The only tryptophan in the target, a bacterial SMI1/KNR4 family protein, lay in a site made up of helix, strand and loop residues, which was addressed with a helical minibinder of 78 residues. A structure prediction model produced all the structures and binding outcomes described here, and none was measured.

Target sequence: MGSLKNLKSRILELGDEFSYVDAAENAADLMSVNDFEQHCGFRLCDDLVEFVCALGMIAIKISPEILSNLKENDSQINEIYVYGISKGKTPEWMKLKDFNAESVCFFEQGESKAYVDIDGVVFTDEGKFDGDMYDFIISKIDELEEKYSRLIPQNTQI

Starting binder sequence: SEEFFEALKKIFIQFSGKEIFELLEIFNKEKRRVLRAIQKPGQSPFSQEQLEAMEAFLSRVLKTLYEALEEVPEALAQ

The predicted pose of the binder on its target:
């Protein structure tokens, strides 16, 4: 169901109240992926390889100036990080981490983490997610926008 | 030109990791706006040729920012 095309399309629909960063201009090549797989001792799933070679990583958050105007911010308005690999030296804050039993943490938002295994199965602390990693990322973007819309007072709109 | 971007990189490496990340946010936002305009022909005052040139320029600025980020010390900030 999910695909890189669907994720890219979803990102383009993000409103201006959100900031978005990716590493597409320095995305991984096959050498960078192979080096990473040698380091972690297992192959990355096809979806994750496709993602890091196209976008490298992504980060999404509410723009700082808008976030400071939301009096009722709480932990549910947390930045989305999708970790990855870049060509050459991957900065540590964006790098795939927490390897365990042929899975890798690819997603973090506040205290929430998600892992993907070599077969592309996504797990959280709530168990197996019904969908691929793109479906998961898109669902989290949808949740972030929904939470933001619930925090906008009616009197700030014309 | 390549000479322009080499000069730009030398400016960027003087910034903190946090400042570079903030610039990434700004230029990614502008690139998204251009990509949306490319997707919807006729809704922009710019021609498709102009929009594609704008996208290429923004992409090259973003690439230069990432190259500078690689040279900045590990103390990265959001």
């Amino acid at each position: 169901m999910g695909s890189l095309k669907n994720l890219k399309s979803r990102i383009l629909e993000l409103g201006d109240e959100f900031s978005y960063v990716d590493a597409a201009e320095n995305a991984a090549d096959l050498m960078s992926v192979n080096d990473f797989e040698q380091h972690c001792g297992f192959r990355l799933c096809d979806d994750l390889v496709e993602f890091v070679c196209a976008l490298g990583m992504i980060a999404i958050k509410i723009s700082p100036e808008i976030l400071s105007n939301l009096k009722e911010n709480d932990s549910q308005i947390n930045e989305i990080y999708v970790y990855g690999i870049s060509k050459g030296k991957t900065p540590e804050w964006m790098k795939l981490k927490d390897f365990n039993a042929e899975s890798v943490c690819f997603f973090e938002q506040g205290e929430s983490k998600a892992y993907v295994d070599i077969d592309g199965v996504v797990f959280t602390d709530e168990g197996k997610f019904d969908g691929d990693m793109y479906d998961f990322i898109i669902s989290k973007i949808d949740e972030l926008e929904e939470k933001y819309s619930r925090l906008i007072p009616q009197n700030t709109q014309i | 030109s390549e000479e322009f971007f080499e000069a730009l990189k030398k400016i960027f490496i003087q910034f903190s990791g946090k400042e570079i990340f903030e610039l990434l946010e700004i230029f990614n936002k502008e690139k998204r706006r251009v990509l949306r305009a490319i997707q919807k022909p006729g809704q922009s005052p710019f021609s498709q040729e102009q929009l594609e040139a704008m996208e290429a320029f923004l992409s090259r600025v973003l690439k230069t920012l990432y190259e500078a980020l690689e040279e900045v010390p590990e103390a990265l900030a959001q």

In the starting model, the binder's second helix ran along the target from Ile11 to Val21, while its third helix met target residues Asp22 to Asn26. The tryptophan, Trp93, touched binder Phe21 and Leu76. A script chose the mutations, all of them in the binder, and each variant was compared with its parent, the best design up to that point.

## Variant 1: Asn28Asp + Glu70Ile

Binder Asn28 rested against target Tyr20, and binder Glu70 hydrogen-bonded to target Asn26. Replacing them with aspartate and isoleucine was computed to be unfavorable. Asp28 touched target Tyr20 and Val21 but brought a negative charge near target Asp22, while Ile70 exchanged the hydrogen bond for contact with target Lys89 and Pro91. Repulsion, the lost bond or both may have been responsible.

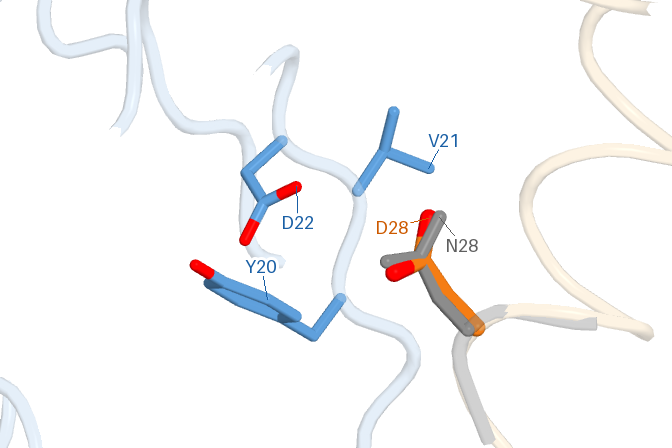
Asn28Asp near target Tyr20, Val21 and Asp22, with the old side chain in gray, the new one in orange and target residues in blue. In every panel, a dashed line is a polar contact in that particular model; some don't hold up in repeat predictions, and the text doesn't count them.

## Variant 2: Asn28Gly

Glycine removed the binder side chain that lay on target Tyr20. The computed effect was unfavorable. Gly28 scarcely reached the ring, and binder Arg32 also lost contact with it. Glycine tends to destabilize helices, which may have added to the cost of poorer packing.

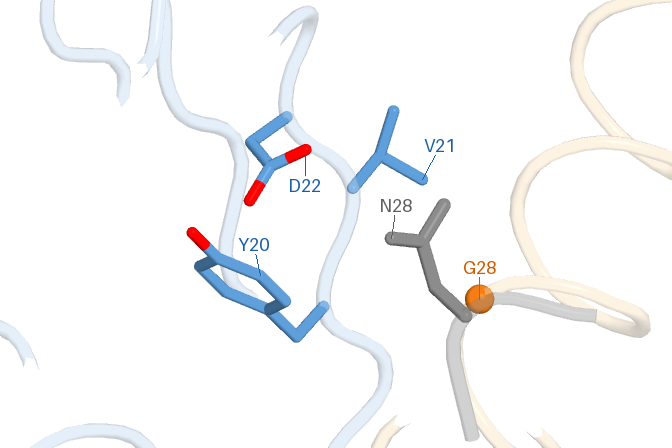
Asn28Gly near target Tyr20, Val21 and Asp22.

## Variant 3: Lys29Ala

Binder Lys29, which touched target Asp16 and hydrogen-bonded to its backbone, was shortened to alanine. This was computed to be about neutral, and the parent was kept. Ala29 made no stable contact with the target, so the lysine's interactions appeared dispensable, perhaps because binder Arg33 and Arg36 still paired with Asp16.

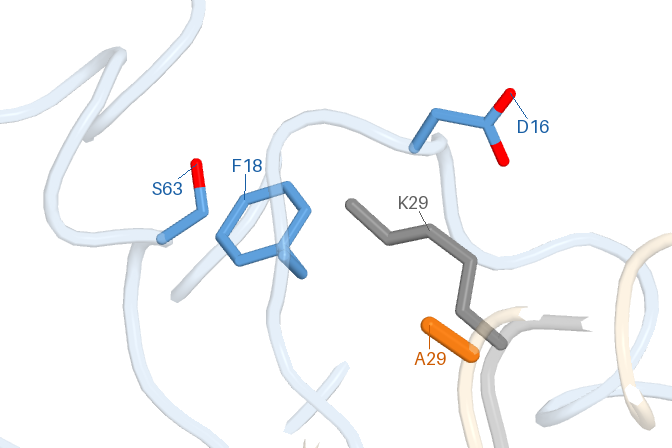
Lys29Ala near target Asp16 and Phe18.

## Variant 4: Leu35Trp + Gln39Trp

Tryptophan replaced both binder Leu35, which packed against target Leu12, and Gln39, which only grazed it. The pair was computed to be strongly unfavorable, and the binder could no longer be placed with confidence. Two large rings a helical turn apart may have crowded Leu12, although neither was examined alone.

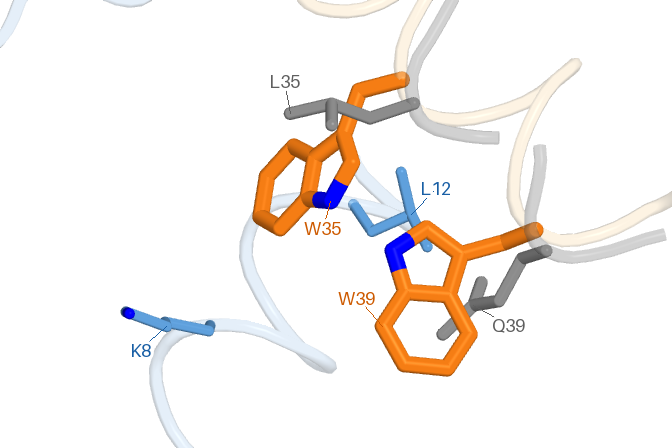
Leu35Trp + Gln39Trp near target Lys8 and Leu12.

## Variant 5: Leu24Asp + Arg33Asn

In the parent, binder Leu24 covered target Val21 and binder Arg33 formed a salt bridge with target Asp16. Their mutation to aspartate and asparagine gave a strongly unfavorable prediction, with no reliable bound structure. A carboxylate is a poor partner for valine and asparagine cannot form a salt bridge, so either change could have contributed.

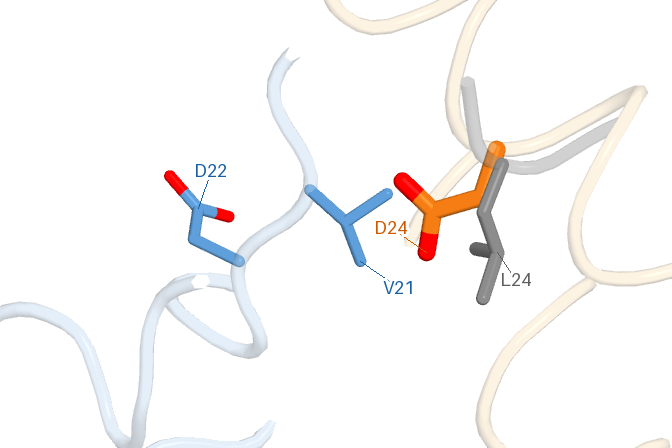
Leu24Asp near target Val21 and Asp22.

## Variant 6: Leu35Phe

Phenylalanine took the place of the binder leucine lying against target Leu12. The exchange was computed to be unfavorable. Phe35 kept that contact, but binder Arg32 lost its hydrogen bond to the target Leu14 backbone and its packing on Tyr20, and binder Glu25 lost its bond to target Ser19. The larger ring may have nudged the helix out of position.

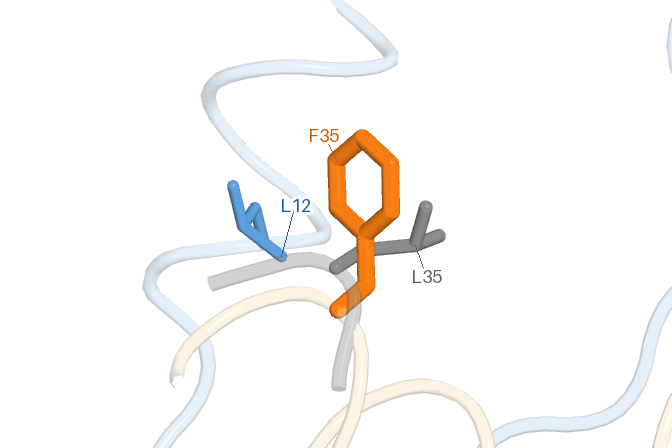
Leu35Phe beside target Leu12.

## Variant 7: Leu24Arg

Binder Leu24, a hydrophobic partner of target Val21, became arginine. The prediction was unfavorable. Arg24 still touched Val21 and added a hydrogen bond to the target Asp22 backbone. However, binder Tyr66 lost its bonds to the backbone of target Asp22 and Ala23, bonding to Ser86 instead, and binder Glu70 released target Asn26. The new bond seems to have come at the third helix's expense.

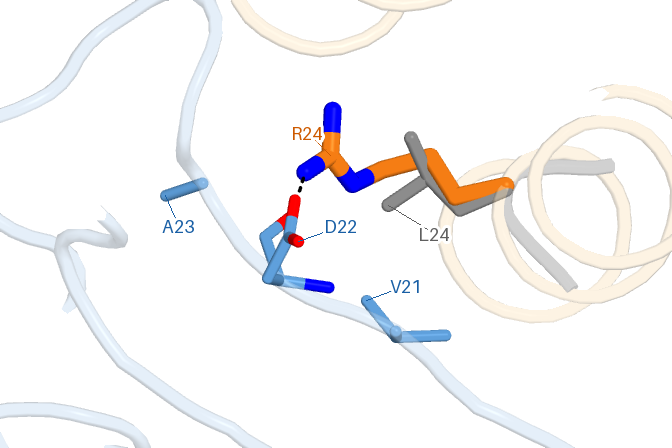
Leu24Arg near target Val21, Asp22 and Ala23.

## Variant 8: Lys40Arg + Pro73Leu

Neither binder Lys40, in a loop, nor Pro73, in the third helix, had a stable contact with the target. Substituting arginine and leucine was computed to be favorable, and this variant became the parent. Leu73 packed against target Pro91, whereas Arg40 remained unengaged. Binder Lys63 also reached target Glu25, and binder Tyr66 lost its bond to target Ala23. The added hydrophobic contact and the removal of a proline from a helix are plausible explanations, but the mutations were not separated.

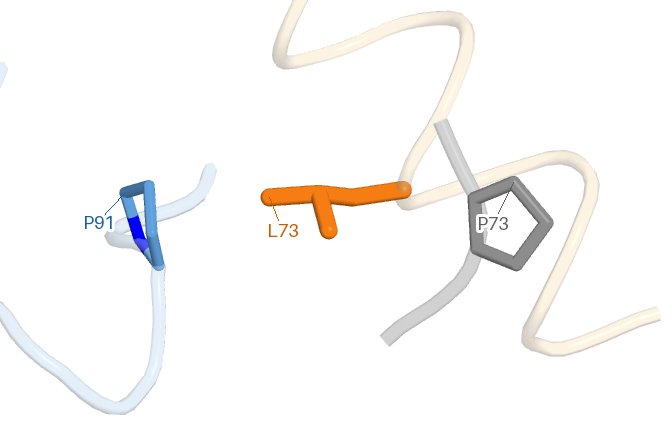
Pro73Leu beside target Pro91.

## Variant 9: Lys29Met + Arg36Phe

Methionine replaced binder Lys29, which bonded to the target Asp16 backbone, and phenylalanine replaced binder Arg36, which lay on target Leu12, bonded to its backbone and formed a salt bridge with Asp16. Together they were computed to be strongly unfavorable, leaving the binding mode uncertain. Since position 29 had tolerated alanine, loss of the arginine was the likelier cause, though this was not isolated.

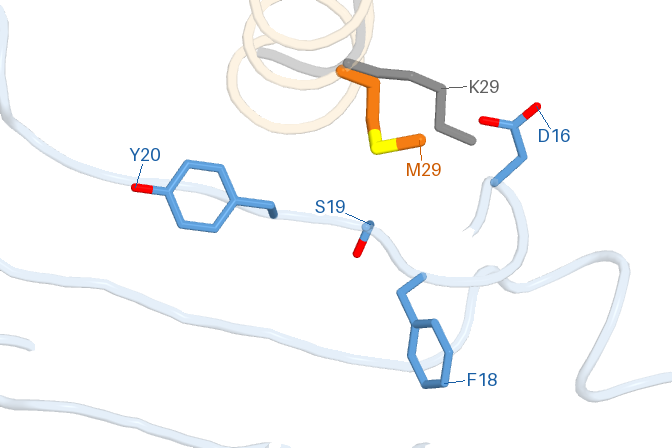
Lys29Met near target Asp16, Phe18, Ser19 and Tyr20.

## Variant 10: Arg36Lys

Lysine preserved the positive charge with which binder Arg36 spanned target Leu12 and Asp16. The substitution was computed to be unfavorable. Lys36 retained the packing and backbone hydrogen bond at Leu12 but not the salt bridge to Asp16. Arginine's longer reach and broad guanidinium group probably allowed it to serve both partners at once.

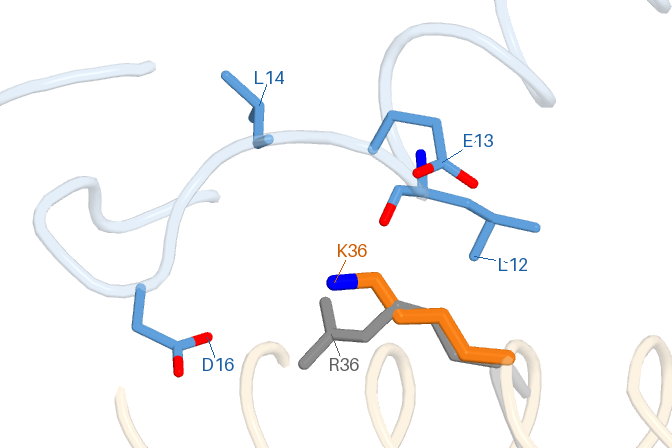
Arg36Lys near target Leu12, Glu13, Leu14 and Asp16.

## Variant 11: Arg36Gln

The same binder arginine, in contact with target Leu12 and Asp16, was changed to polar but uncharged glutamine. The computed outcome was unfavorable. Like lysine, Gln36 maintained the Leu12 interactions without the salt bridge, supporting the inference that pairing with Asp16 mattered at this position.

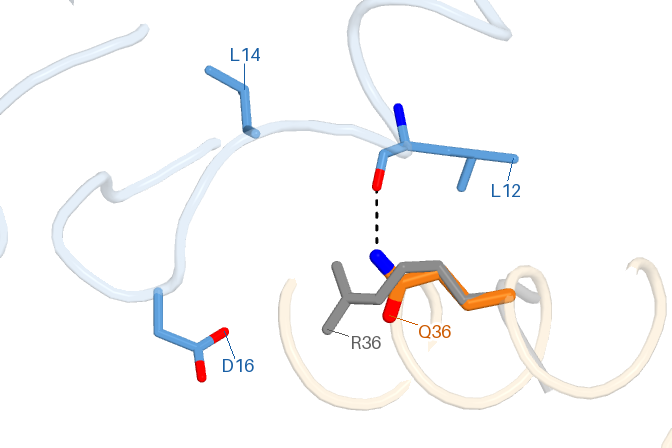
Arg36Gln near target Leu12, Leu14 and Asp16.

## Variant 12: Leu62Val

Binder Leu62, which packed against target Glu25, was shortened to valine. This change of a single carbon was computed to be strongly unfavorable. Val62 hardly reached the glutamate, while binder Arg36 gained a bond to the target Leu14 backbone. The contacts alone did not explain so large an effect; valine's lower helix propensity may have contributed.

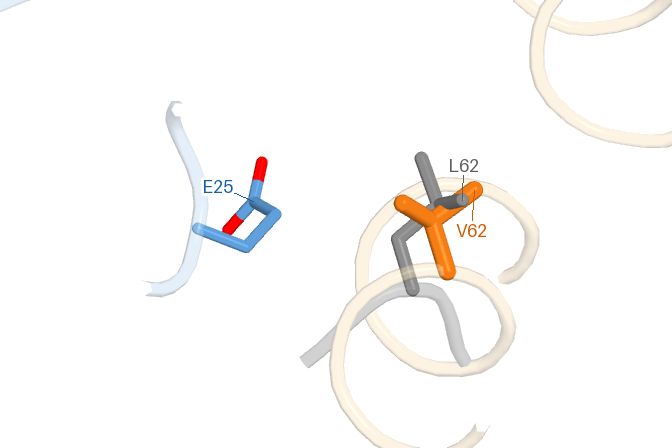
Leu62Val beside target Glu25.

## Variant 13: Glu25Asp

The binder's own Glu25 hydrogen-bonded to target Ser19, packed against Ser19 and Val21, and formed a salt bridge with target Lys61. Aspartate in its place was computed to be strongly unfavorable, and no dependable complex emerged. With the charge unchanged, the likely problem was a side chain too short to reach these partners.

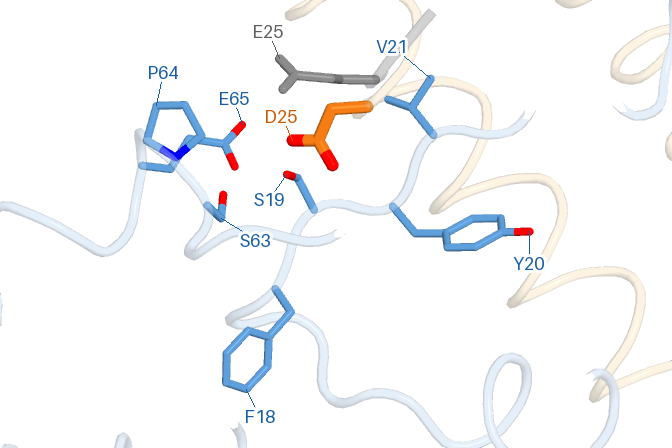
Binder Glu25Asp near target Phe18, Ser19, Tyr20 and Val21.

## Variant 14: Leu35Val + Leu73Tyr

Binder Leu35 lay against target Leu12, and binder Leu73 against target Pro91. Making the first a valine and the second a tyrosine was computed to be unfavorable. Val35 still touched Leu12, and Tyr73 touched target Thr90 as well as Pro91. The contacts offered no clear explanation, and the loss could not be assigned to either mutation.

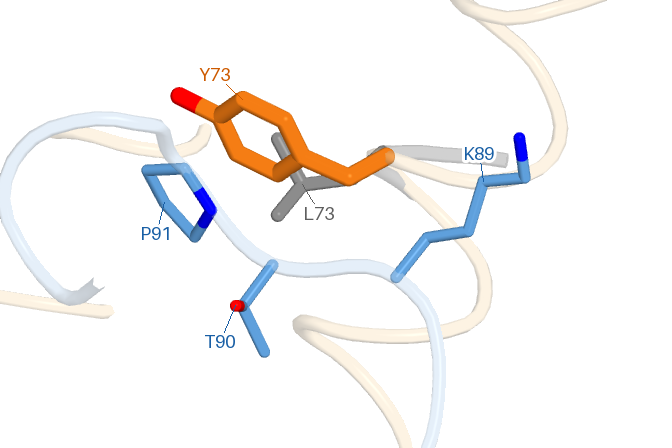
Leu73Tyr near target Lys89, Thr90 and Pro91.

## Variant 15: Leu24Tyr + Gln39Gly

Tyrosine replaced binder Leu24 over target Val21, and glycine replaced binder Gln39 at the fringe of target Leu12. The computed result was strongly unfavorable, with the binder's placement unresolved. The ring may have been too bulky beside Val21, or glycine may have loosened the end of the second helix.

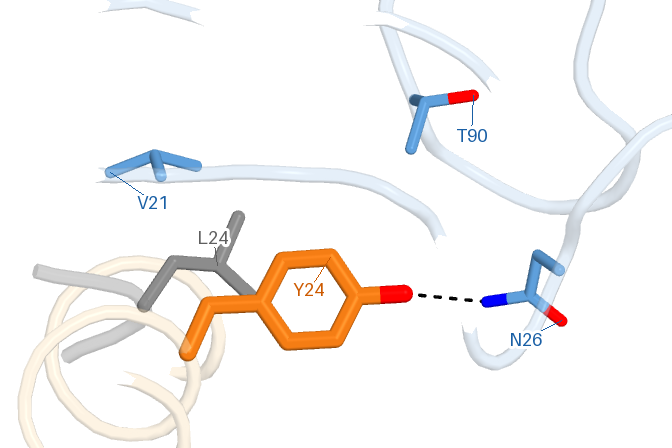
Leu24Tyr near target Val21, Asn26 and Thr90.

## Variant 16: Arg32Ala

Binder Arg32 packed against target Ile11 and Tyr20 and hydrogen-bonded to the backbone of target Leu14 and Phe18. Truncation to alanine was computed to be strongly unfavorable and yielded no trustworthy complex. The arginine probably acted as an anchor, its long stem lying on hydrophobic side chains while its tip held backbone carbonyls.

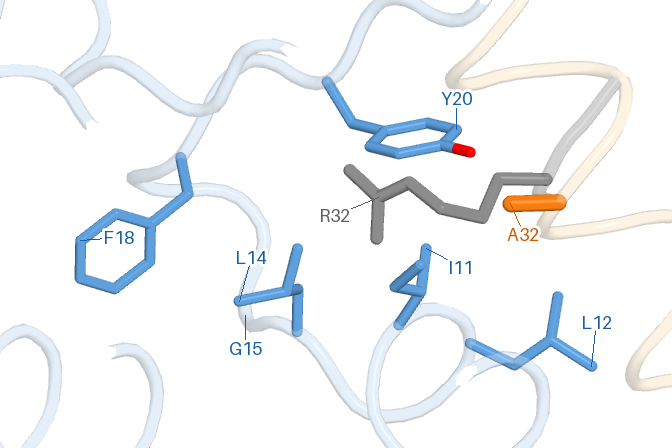
Arg32Ala near target Ile11, Leu14, Phe18 and Tyr20.

## Variant 17: Arg32Ile + Tyr66Asn

Isoleucine replaced binder Arg32, the partner of target Ile11, Leu14, Phe18 and Tyr20. Asparagine replaced binder Tyr66, which bonded to the target Asp22 backbone and packed against Asp22, Ala23 and Asn26. The combination was computed to be strongly unfavorable, and its docking was uncertain. Isoleucine cannot supply arginine's side-chain hydrogen bonds, but its share of the loss could not be determined.

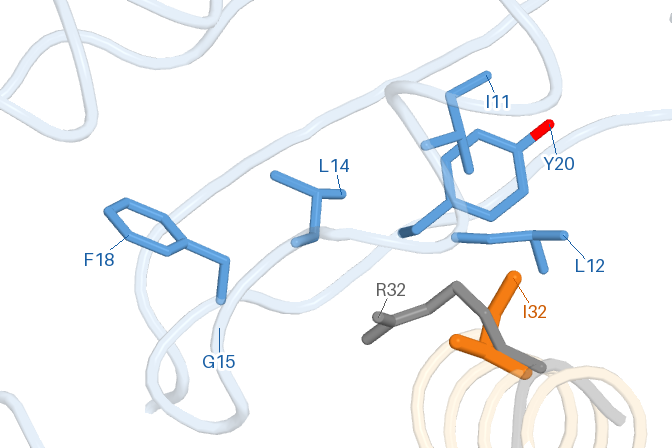
Arg32Ile near target Ile11, Leu14, Phe18 and Tyr20.

## Variant 18: Tyr66Asn

Here asparagine alone replaced the binder tyrosine that covered target Asp22, Ala23 and Asn26. The prediction was strongly unfavorable. Asn66 made only marginal contact with those residues, and binder Leu62 lost its packing on target Glu25. A small polar side chain apparently could not fill the space occupied by the ring.

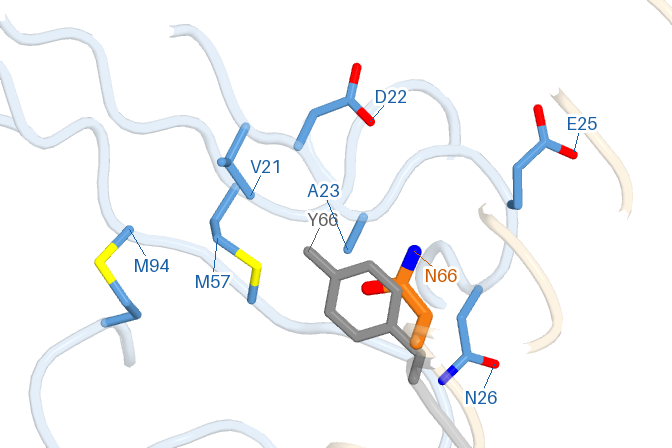
Tyr66Asn near target Asp22, Ala23, Glu25 and Asn26.

## Variant 19: Tyr66Trp

Binder Tyr66, bonded to the target Asp22 backbone and resting on Asp22, Ala23 and Asn26, was enlarged to tryptophan. The mutation was computed to be favorable and was retained. Trp66 preserved these interactions and extended to target Met57 and Pro91, while binder Gln39 came to pack against target Leu12. The indole probably buried more hydrophobic surface while still providing a hydrogen-bond donor.

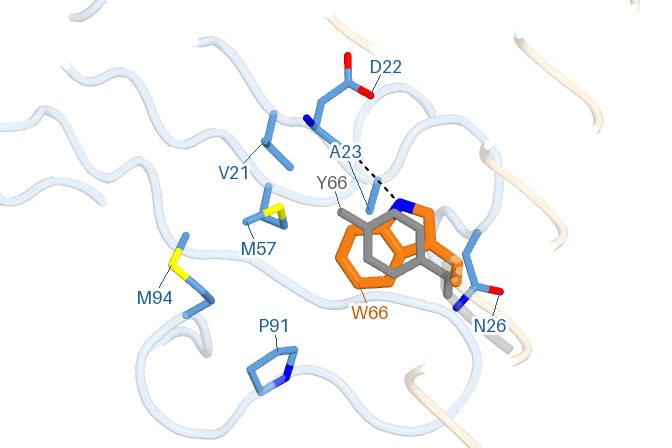
Tyr66Trp near target Asp22, Ala23, Asn26, Met57 and Pro91.

## Final design and preferences of the site

The best design overall carried Lys40Arg + Tyr66Trp + Pro73Leu. It was computed to be far more favorable than the starting binder, and its interface was predicted with confidence.

Final binder sequence: SEEFFEALKKIFIQFSGKEIFELLEIFNKEKRRVLRAIQRPGQSPFSQEQLEAMEAFLSRVLKTLWEALEEVLEALAQ

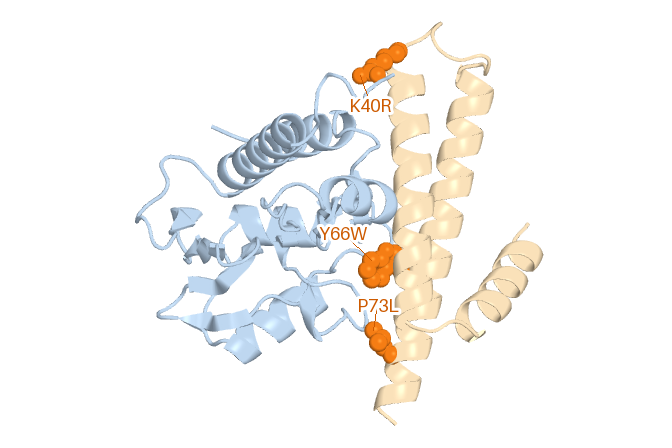
The final complex, with the target in pale blue, the binder in pale orange and the side chains that differ from the start as orange spheres.

On the binder's second helix, the predictions favored long charged side chains: Glu25 reaching target Ser19, Val21 and Lys61, Arg32 holding the target Leu14 and Phe18 backbone, and Arg36 linking target Leu12 to Asp16. Preserving charge alone did not suffice at positions 25 and 36. Leucine fared best among the residues tried at binder position 24, against target Val21, and at position 35, against target Leu12. Binder Lys29 appeared dispensable.

On the third helix, the predictions favored Leu62 against target Glu25 and a large aromatic hydrogen-bond donor at position 66, preferably tryptophan, spanning target Asp22 to Pro91. Leu73 on target Pro91 also belonged to the favored design, although its benefit was seen only together with Arg40.

The changes to avoid, according to these predictions, were shortening binder residues 25, 32, 36, 62 or 66, and introducing arginine at 24, glycine at 28 or phenylalanine at 35. Acidic residues near target Asp22 were also suspect, but were tried only in combination with other mutations.